# Side-chain swaps in a nanobody against catechol O-methyltransferase

Our target is a catechol O-methyltransferase from Pinidae, or possibly one domain of it: MFPQILSRLWSYFVFLCSKKARLTGQSPDGREIALLQYVLKNAEKGNAEAVLGAIDDYTRRVWLMNIGKEAGSILESAVQRCNPRLALELGTYCGYSAIKIASKMAKPESKLISLEMNPANCNVAKAMKEHAGHATKVEIVEGTLSDSLEELCEILEDEGVPYFDFIFMDHSKQSYLSDFMLLKERGMIGKGTVIVANNVGMDFFNYLRINLEELETEEHKCSAEYLSLLPSTVTVSTYKADLPIFIST

Our starting binder is a nanobody of 124 residues: QVQLQESGGGLVQPGGSLRLSCAASGFFFQHYSMSWVRQAPGEGREWVSDITGFGSGAFYADSVKGRFTIARDNVKNTLYLLMDSLKSDDTAVYYCARSKKSKPSSDLRDLDHWGQGTQVTVSS

Predicted complex (target, then binder):
């Protein structure tokens, strides 16, 4: 229907024109809260596929920063192949990709830790995952990666694992390389860790292409969605290096 | 159960060298910043040195800077303190401690597990 296409284009212009929204991940028109209200009304509680479908339906009228259909399929396939025990997501937003990841994690007691710096988005995502039936499987942590390192260490100890099996990067792409280095420096990436980077930025992409002995990377080009800006690349990387031995100074 | 066990202390002449070791078990060693802390007879505990989980940052008290080197082996789960140019003022019980935080801290309140200590005596 023509009105849906026009509505989505307008909502995208509203996002593009808001410097605050681009910096904070919270749109000026309350679309994240409105999305939650739509999902609560139109999706059966406990049905993750119904929640994802309601989000997809809403985004036909309102542009959102959710992962696209092609990139989402690549992400789901990577989760299935990895079959992670403990996964980390950087960039929760409204919880759409968190629910996609959690719904594909098959191991008993598998868990996704999802970081979101914006408190309002955290509140939306917490309600979204609960309605999807993932209240205990998904844990939302408010903060950046660097703010959260102590809590992540405690979670790794509590879960009895030495590092994350799976990492999804879907936050500010300018931070992907530095956050990868921070995770590596803190011993939270190990041999066999799968790292998926949505809409990968050039600096991390160049790192992946140069460091072939450290990482084995699949590159997936995604065509532009009808109303998205540009085609993008999703990378799926497997970490190959052993833990280092440090002798400082 | 978290365990930290120091070794390598002893009696040494001024100007001498020692290497302290701390064997760690019961936790994922690589995730934690580790510290050396010392206590001279009749005195409080004094922070000596910290090292980050992967050794990217090493920090020293001014009194030991340039003479002591902190190191770690995350394969063997072992913390080290290499002490050179020892002085009588370095005489103390040396403790290995684990930080509650992933980043280094000279604040002793951030240390949640301690070893039993190893005696270092610098005497002519």
């Amino acid at each position: 229907m023509f009105p849906q296409i026009l509505s989505r284009l307008w909502s995208y212009f509203v996002f593009l024109c808001s410097k605050k929204a681009r910096l904070t991940g919270q749109s000026p028109d309350g679309r994240e809260i409105a999305l939650l209200q739509y999902v609560l009304k139109n999706a059966e509680k406990g049905n993750a596929e119904a929640v994802l479908g309601a989000i997809d339906d809403y985004t036909r009228r309102v542009w959102l920063m959710n992962i696209g259909k092609e990139a989402g399929s690549i992400l789901e396939s990577a989760v299935q192949r990895c079959n992670p025990r403990l996964a980390l997501e950087l960039g929760t937003y409204c919880g759409y990709s968190a629910i996609k990841i959690a719904s594909k994690m098959a191991k008993p007691e598998s868990k996704l830790i999802s970081l979101e710096m914006n408190p309002a988005n955290c509140n939306v995502a917490k309600a979204m995952k609960e309605h999807a039936g993932h209240a205990t499987k998904v844990e939302i942590v408010e903060g950046t990666l660097s703010d959260s390192l102590e809590e992540l260490c405690e979670i790794l100890e509590d879960e009895g694992v030495p590092y994350f099996d799976f990492i999804f990067m879907d936050h500010s792409k300018q931070s992907y390389l530095s956050d990868f280095m921070l995770l590596k420096e803190r011993g939270m990436i190990g041999k066999g860790t799968v790292i998926v980077a949505n809409n990968v930025g050039m600096d991390f992409f160049n790192y992946l292409r140069i460091n072939l002995e450290e990482l084995e990377t699949e590159e997936h080009k995604c065509s532009a969605e009808y109303l998205s800006l540009l085609p993008s690349t999703v990378t799926v990387s497997t970490y190959k290096a052993d833990l280092p031995i440090f002798i400082s100074t | 159960q978290v365990q930290l066990q120091e070794s390598g202390g002893g009696l040494v002449q001024p100007g001498g060298s020692l290497r302290l070791s701390c064997a760690a078990s019961g936790f994922f060693f690589q995730h934690y910043s580790m510290s050396w802390v010392r206590q001279a007879p009749g005195e409080g505990r004094e922070w000596v040195s910290d090292i980050t989980g992967f050794g990217s940052g090493a920090f020293y008290a001014d009194s030991v800077k340039g003479r002591f080197t902190i190191a770690r082996d995350n394969v063997k789960n072992t913390l080290y303190l290499l002490m050179d140019s020892l002085k009588s003022d370095d005489t103390a019980v040396y403790y290995c401690a684990r930080s509650k935080k992933s980043k280094p801290s000279s604040d002793l309140r951030d240390l949640d597990h301690w070893g039993q200590g190893t005696q270092v005596t610098v005497s002519s």

Numbering runs sequentially along each chain, with no antibody scheme, so every residue numbered above 124 belongs to the target.

Let's look at the site. The binder's CDR1 lies against a target helix carrying Cys153 and Glu157, and against loops containing Pro162 and Gly187. CDR2 meets a helix end at target Glu185 and Arg186, while CDR3 touches target Glu150. The framework rests along the target's C-terminal stretch, from Ile245 to Thr249.

All the structures and binding effects here come from calculation, not experiment. We compare each variant with the reference, meaning the best design so far.

## Tyr32His/Ser102Arg

We begin with Tyr32His/Ser102Arg, which ranks worse than the start. In the reference, binder Tyr32 leans on target Glu157, and Ser102 only grazes target Leu149, Glu150 and Arg186. The variant has no reliable predicted placement, so we cannot read its contacts or tell which swap is responsible.

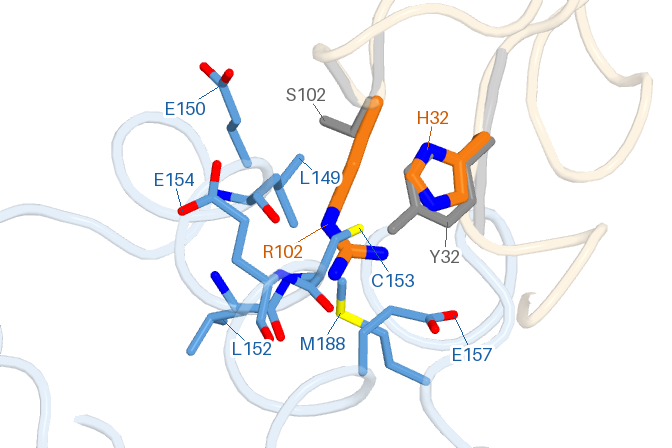
Tyr32His/Ser102Arg is overlaid on the reference pose near target Glu150, Cys153 and Glu157, with old side chains gray, new ones orange and target residues blue. In every panel, a dashed line is a polar contact in that particular model; some don't hold up in repeat predictions, and the text doesn't count them.

## Phe28Lys

Phe28Lys, in CDR1, is disfavored by the calculation. The binder's phenylalanine lies across target Glu157, Gly160, Val161 and Pro162, and its backbone hydrogen-bonds to Glu157. With lysine, the pose becomes uncertain. Despite the nearby glutamate, a flexible, charged chain is probably a poor cover for this largely nonpolar loop.

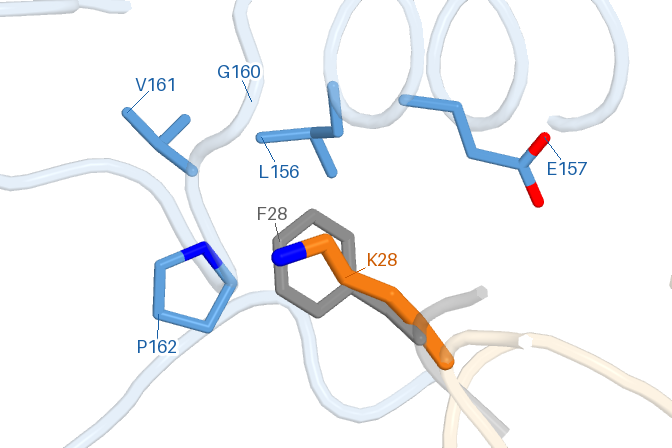
Phe28Lys is shown beside target Glu157, Val161 and Pro162.

## Phe54Ser/Lys101Ser

Phe54Ser/Lys101Ser ranks about level with the reference, which stays. Binder Phe54, in CDR2, spreads over target Lys184 through Gly187, plus Leu243, Pro244 and Phe246. Serine gives up most of that packing but hydrogen-bonds to target Glu185, including backbone to backbone, and binder Thr52 gains a bond to the same glutamate. In CDR3, Ser101 hardly reaches target Glu150, where lysine rested. The polar gains may offset the lost packing.

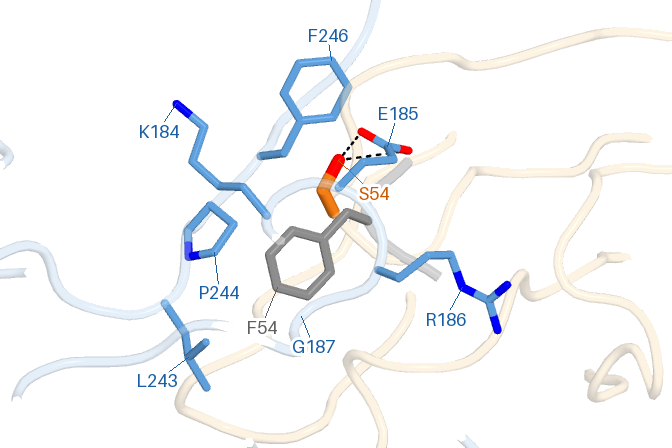
Phe54Ser appears with target Glu185, Pro244 and Phe246.

## Phe54Ser

On its own, Phe54Ser also leaves the ranking essentially unchanged, and is not kept. The binder again trades broad aromatic contact for a backbone hydrogen bond to target Glu185. This suggests that the ring is dispensable, and that the Lys101 swap makes little difference.

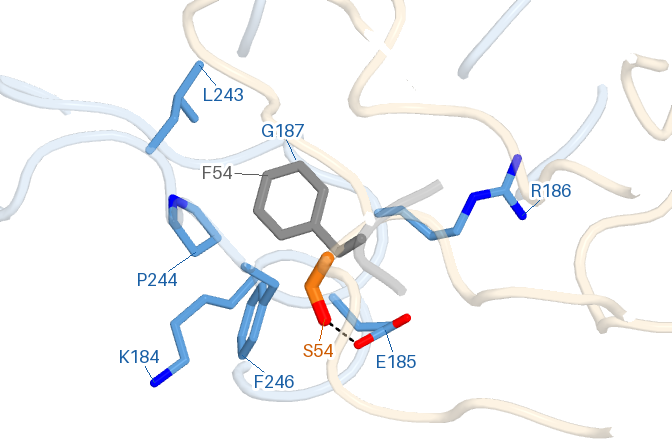
The single swap Phe54Ser is drawn among target Lys184, Glu185 and Phe246.

## Phe54Arg/Ser102Tyr

The calculation disfavors Phe54Arg/Ser102Tyr. A long cation replaces the binder's ring near target Lys184, Glu185 and Arg186, and a bulky ring replaces a serine at the edge of contact. Crowding or charge repulsion is conceivable, but without a dependable pose the contacts cannot explain the result.

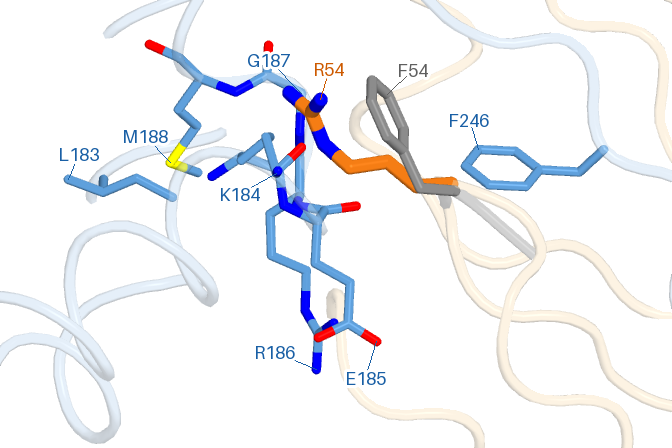
Phe54Arg is overlaid on the reference pose beside target Lys184, Glu185 and Arg186.

## His31Asn/Gly57Glu

His31Asn/Gly57Glu is predicted to bind more tightly, and both swaps enter the reference. Binder His31 packs against target Cys153 and Leu156 and hydrogen-bonds to the backbone of Pro162 and Gly187. The smaller asparagine sheds the packing, keeps those bonds and adds bonds to target Arg186. An amide can both donate and accept, which suits exposed backbone.

Its binder neighbors adjust too: Phe28 reaches target Leu156, Gln30 bonds to the backbone of target Gly187, and Tyr32 bonds to target Glu157. Binder position 57 makes no lasting contact before or after. Asn31 therefore looks the likelier contributor, though no variant separates the two.

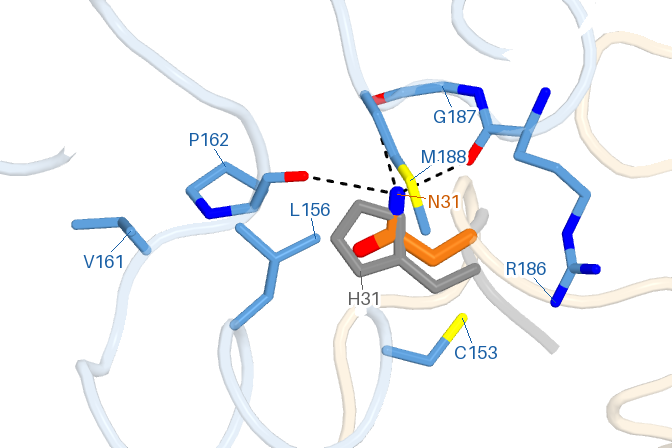
His31Asn is shown with target Pro162, Arg186 and Gly187.

## Tyr32Ile

Tyr32Ile ranks far worse than this new reference. The binder's tyrosine sits against target Cys153 and hydrogen-bonds to Glu157, whereas the isoleucine variant cannot be placed with confidence. A shorter, branched side chain lacks both ring and hydroxyl, so it probably cannot do both jobs.

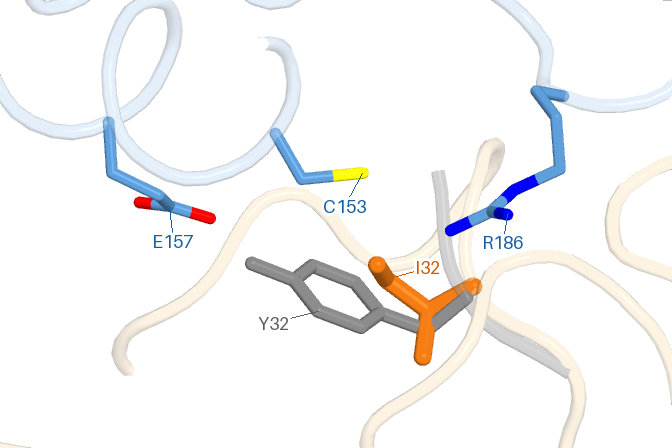
Tyr32Ile is overlaid on the reference pose near target Cys153, Glu157 and Arg186.

## Phe27His/Gln30Thr

Phe27His/Gln30Thr is strongly disfavored by the calculation. Binder Phe27 only brushes target Glu157, while Gln30 bonds to the backbone of target Gly187 and touches Leu243. The variant yields no trustworthy pose. Threonine may be too short for that bond, or Phe27 may help shape CDR1; we cannot divide the blame.

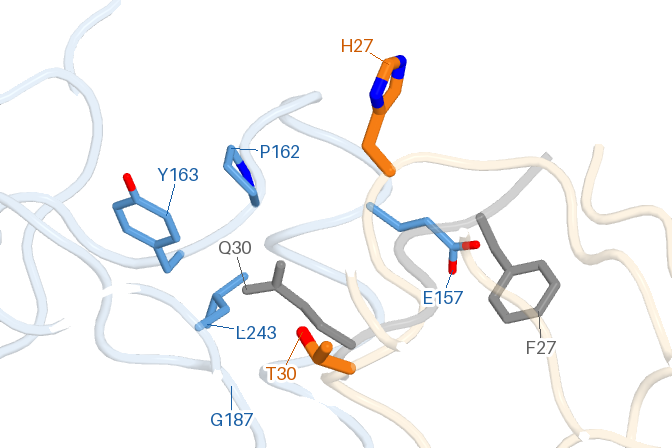
Phe27His/Gln30Thr appears beside target Glu157, Gly187 and Leu243.

## Phe54Gly

With Phe54Gly, the design ranks better and becomes the reference. By now binder Phe54 already hydrogen-bonds through its backbone to target Glu185. Glycine keeps those bonds and loses the ring's packing, and the backbone bond between binder Arg72 and target Phe246 also goes. Contacts alone do not explain the gain. Perhaps glycine's flexibility lets the loop hold Glu185 with less strain.

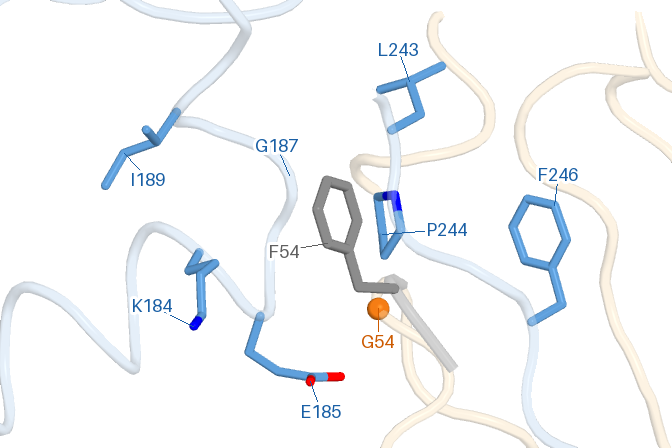
Phe54Gly is drawn with target Glu185, Leu243, Pro244 and Phe246.

## Gly54Ser/Ser102Pro

Gly54Ser/Ser102Pro is predicted to bind much more weakly. Binder Ser54 retains the backbone-to-backbone bond with target Glu185 but loses glycine's other bond to it. Pro102 touches target Leu149 and forfeits serine's hydrogen bond to target Arg186. Binder Glu57 also ends up near Glu185, bringing negative charges together. Any of these could contribute.

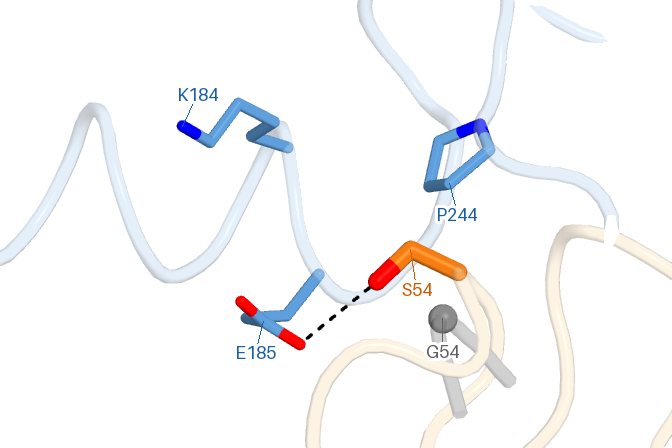
Gly54Ser is shown near target Lys184, Glu185 and Pro244.

## Phe28Val/Ser56Thr

Next comes Phe28Val/Ser56Thr, which ranks far worse. In the reference, binder Phe28 covers the target patch around Leu156, Val161 and Pro162, and Ser56 hydrogen-bonds to target Glu185. The variant's placement is unresolved. Losing the ring's broad surface would fit with Phe28Lys, although threonine's extra methyl group could also interfere.

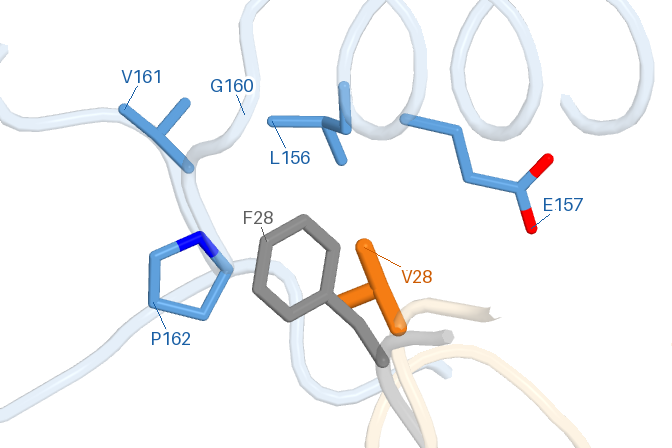
Phe28Val appears against target Leu156, Val161 and Pro162.

## Gly53Pro

The calculation favors Gly53Pro, and we carry it forward. The binder's glycine scarcely meets target Glu185, whereas proline rests against target Arg186. Proline also restricts the backbone, so it may steady CDR2 while adding contact surface.

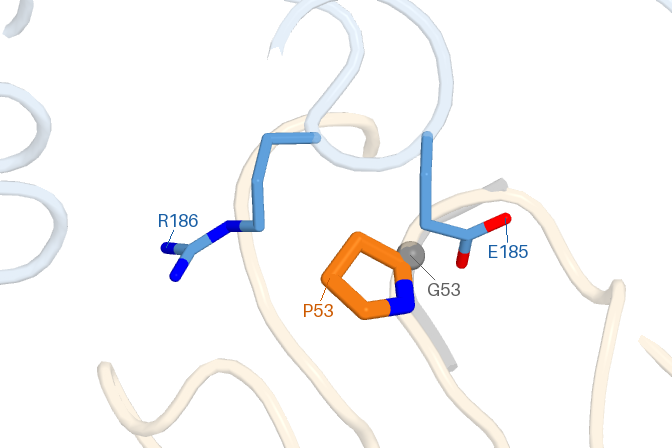
Gly53Pro is drawn beside target Glu185 and Arg186.

## Tyr32Lys

For Tyr32Lys, predicted binding is much weaker. The binder's lysine still touches target Cys153 and forms a salt bridge with Glu157, and binder Ser102 gains bonds to target Glu150. But binder Phe28 loses its backbone bond to Glu157, and binder Lys100 loses its packing against target Glu150 and its salt bridge with Glu154. The new charge pair apparently cannot replace a ring that helps keep the neighboring contacts aligned.

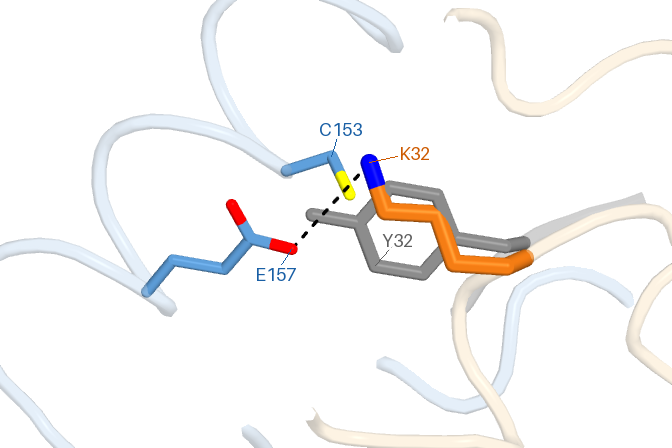
Tyr32Lys is shown with target Cys153 and Glu157.

## Gly54Ala/Ser102Gln

Gly54Ala/Ser102Gln ranks worse than the reference. Binder Ala54 preserves the backbone bonds to target Glu185 and adds some packing. Gln102 lies against target Arg186 without serine's hydrogen bond, and binder Asp73 loses touch with target Ile245. The cost could come from the missing bond, a less flexible CDR2, or both.

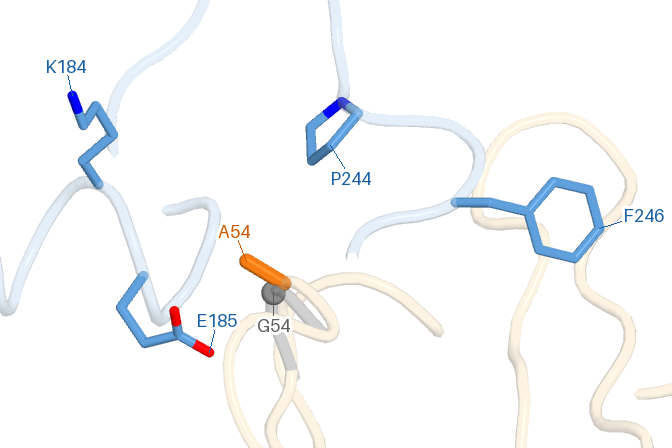
Gly54Ala appears near target Lys184, Glu185, Pro244 and Phe246.

## His31Asn/Gly53Pro/Phe54Gly/Gly57Glu

The best design overall carries His31Asn/Gly53Pro/Phe54Gly/Gly57Glu. It ranks far better than the start, and its interface is predicted with confidence.

Here is its sequence: QVQLQESGGGLVQPGGSLRLSCAASGFFFQNYSMSWVRQAPGEGREWVSDITPGGSEAFYADSVKGRFTIARDNVKNTLYLLMDSLKSDDTAVYYCARSKKSKPSSDLRDLDHWGQGTQVTVSS

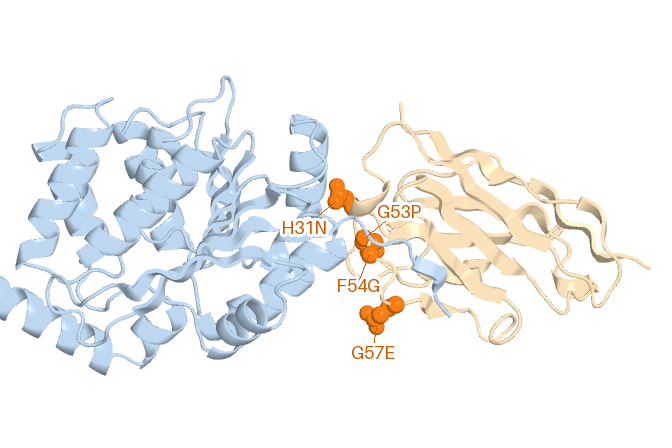
The whole final complex shows the target in pale blue and the binder in pale orange, with side chains that differ from the start as orange spheres.

So what does this target want from a binder? In CDR1, the predictions favor aromatic side chains: Phe28 over the target's nonpolar patch, and Tyr32 spanning target Cys153 and Glu157. Between them, the best design uses the amides of Gln30 and Asn31 to bond to target backbone.

In CDR2, they favor Pro53 against target Arg186, followed by Gly54, whose backbone joins Thr52 and Ser56 in holding target Glu185. In CDR3, Lys100 pairs with target Glu154, and the small, polar Ser102 bonds to target Arg186. Every variant replacing Ser102 ranks worse, though always alongside another swap. Framework Tyr60, Ala71, Asp73 and Val75 pack along the target's C-terminal stretch, and remain untested.

The predictions argue against removing the rings at binder positions 28 and 32, against putting lysine there just because a glutamate is near, and against keeping bulk at position 54 merely because it touches more of the target.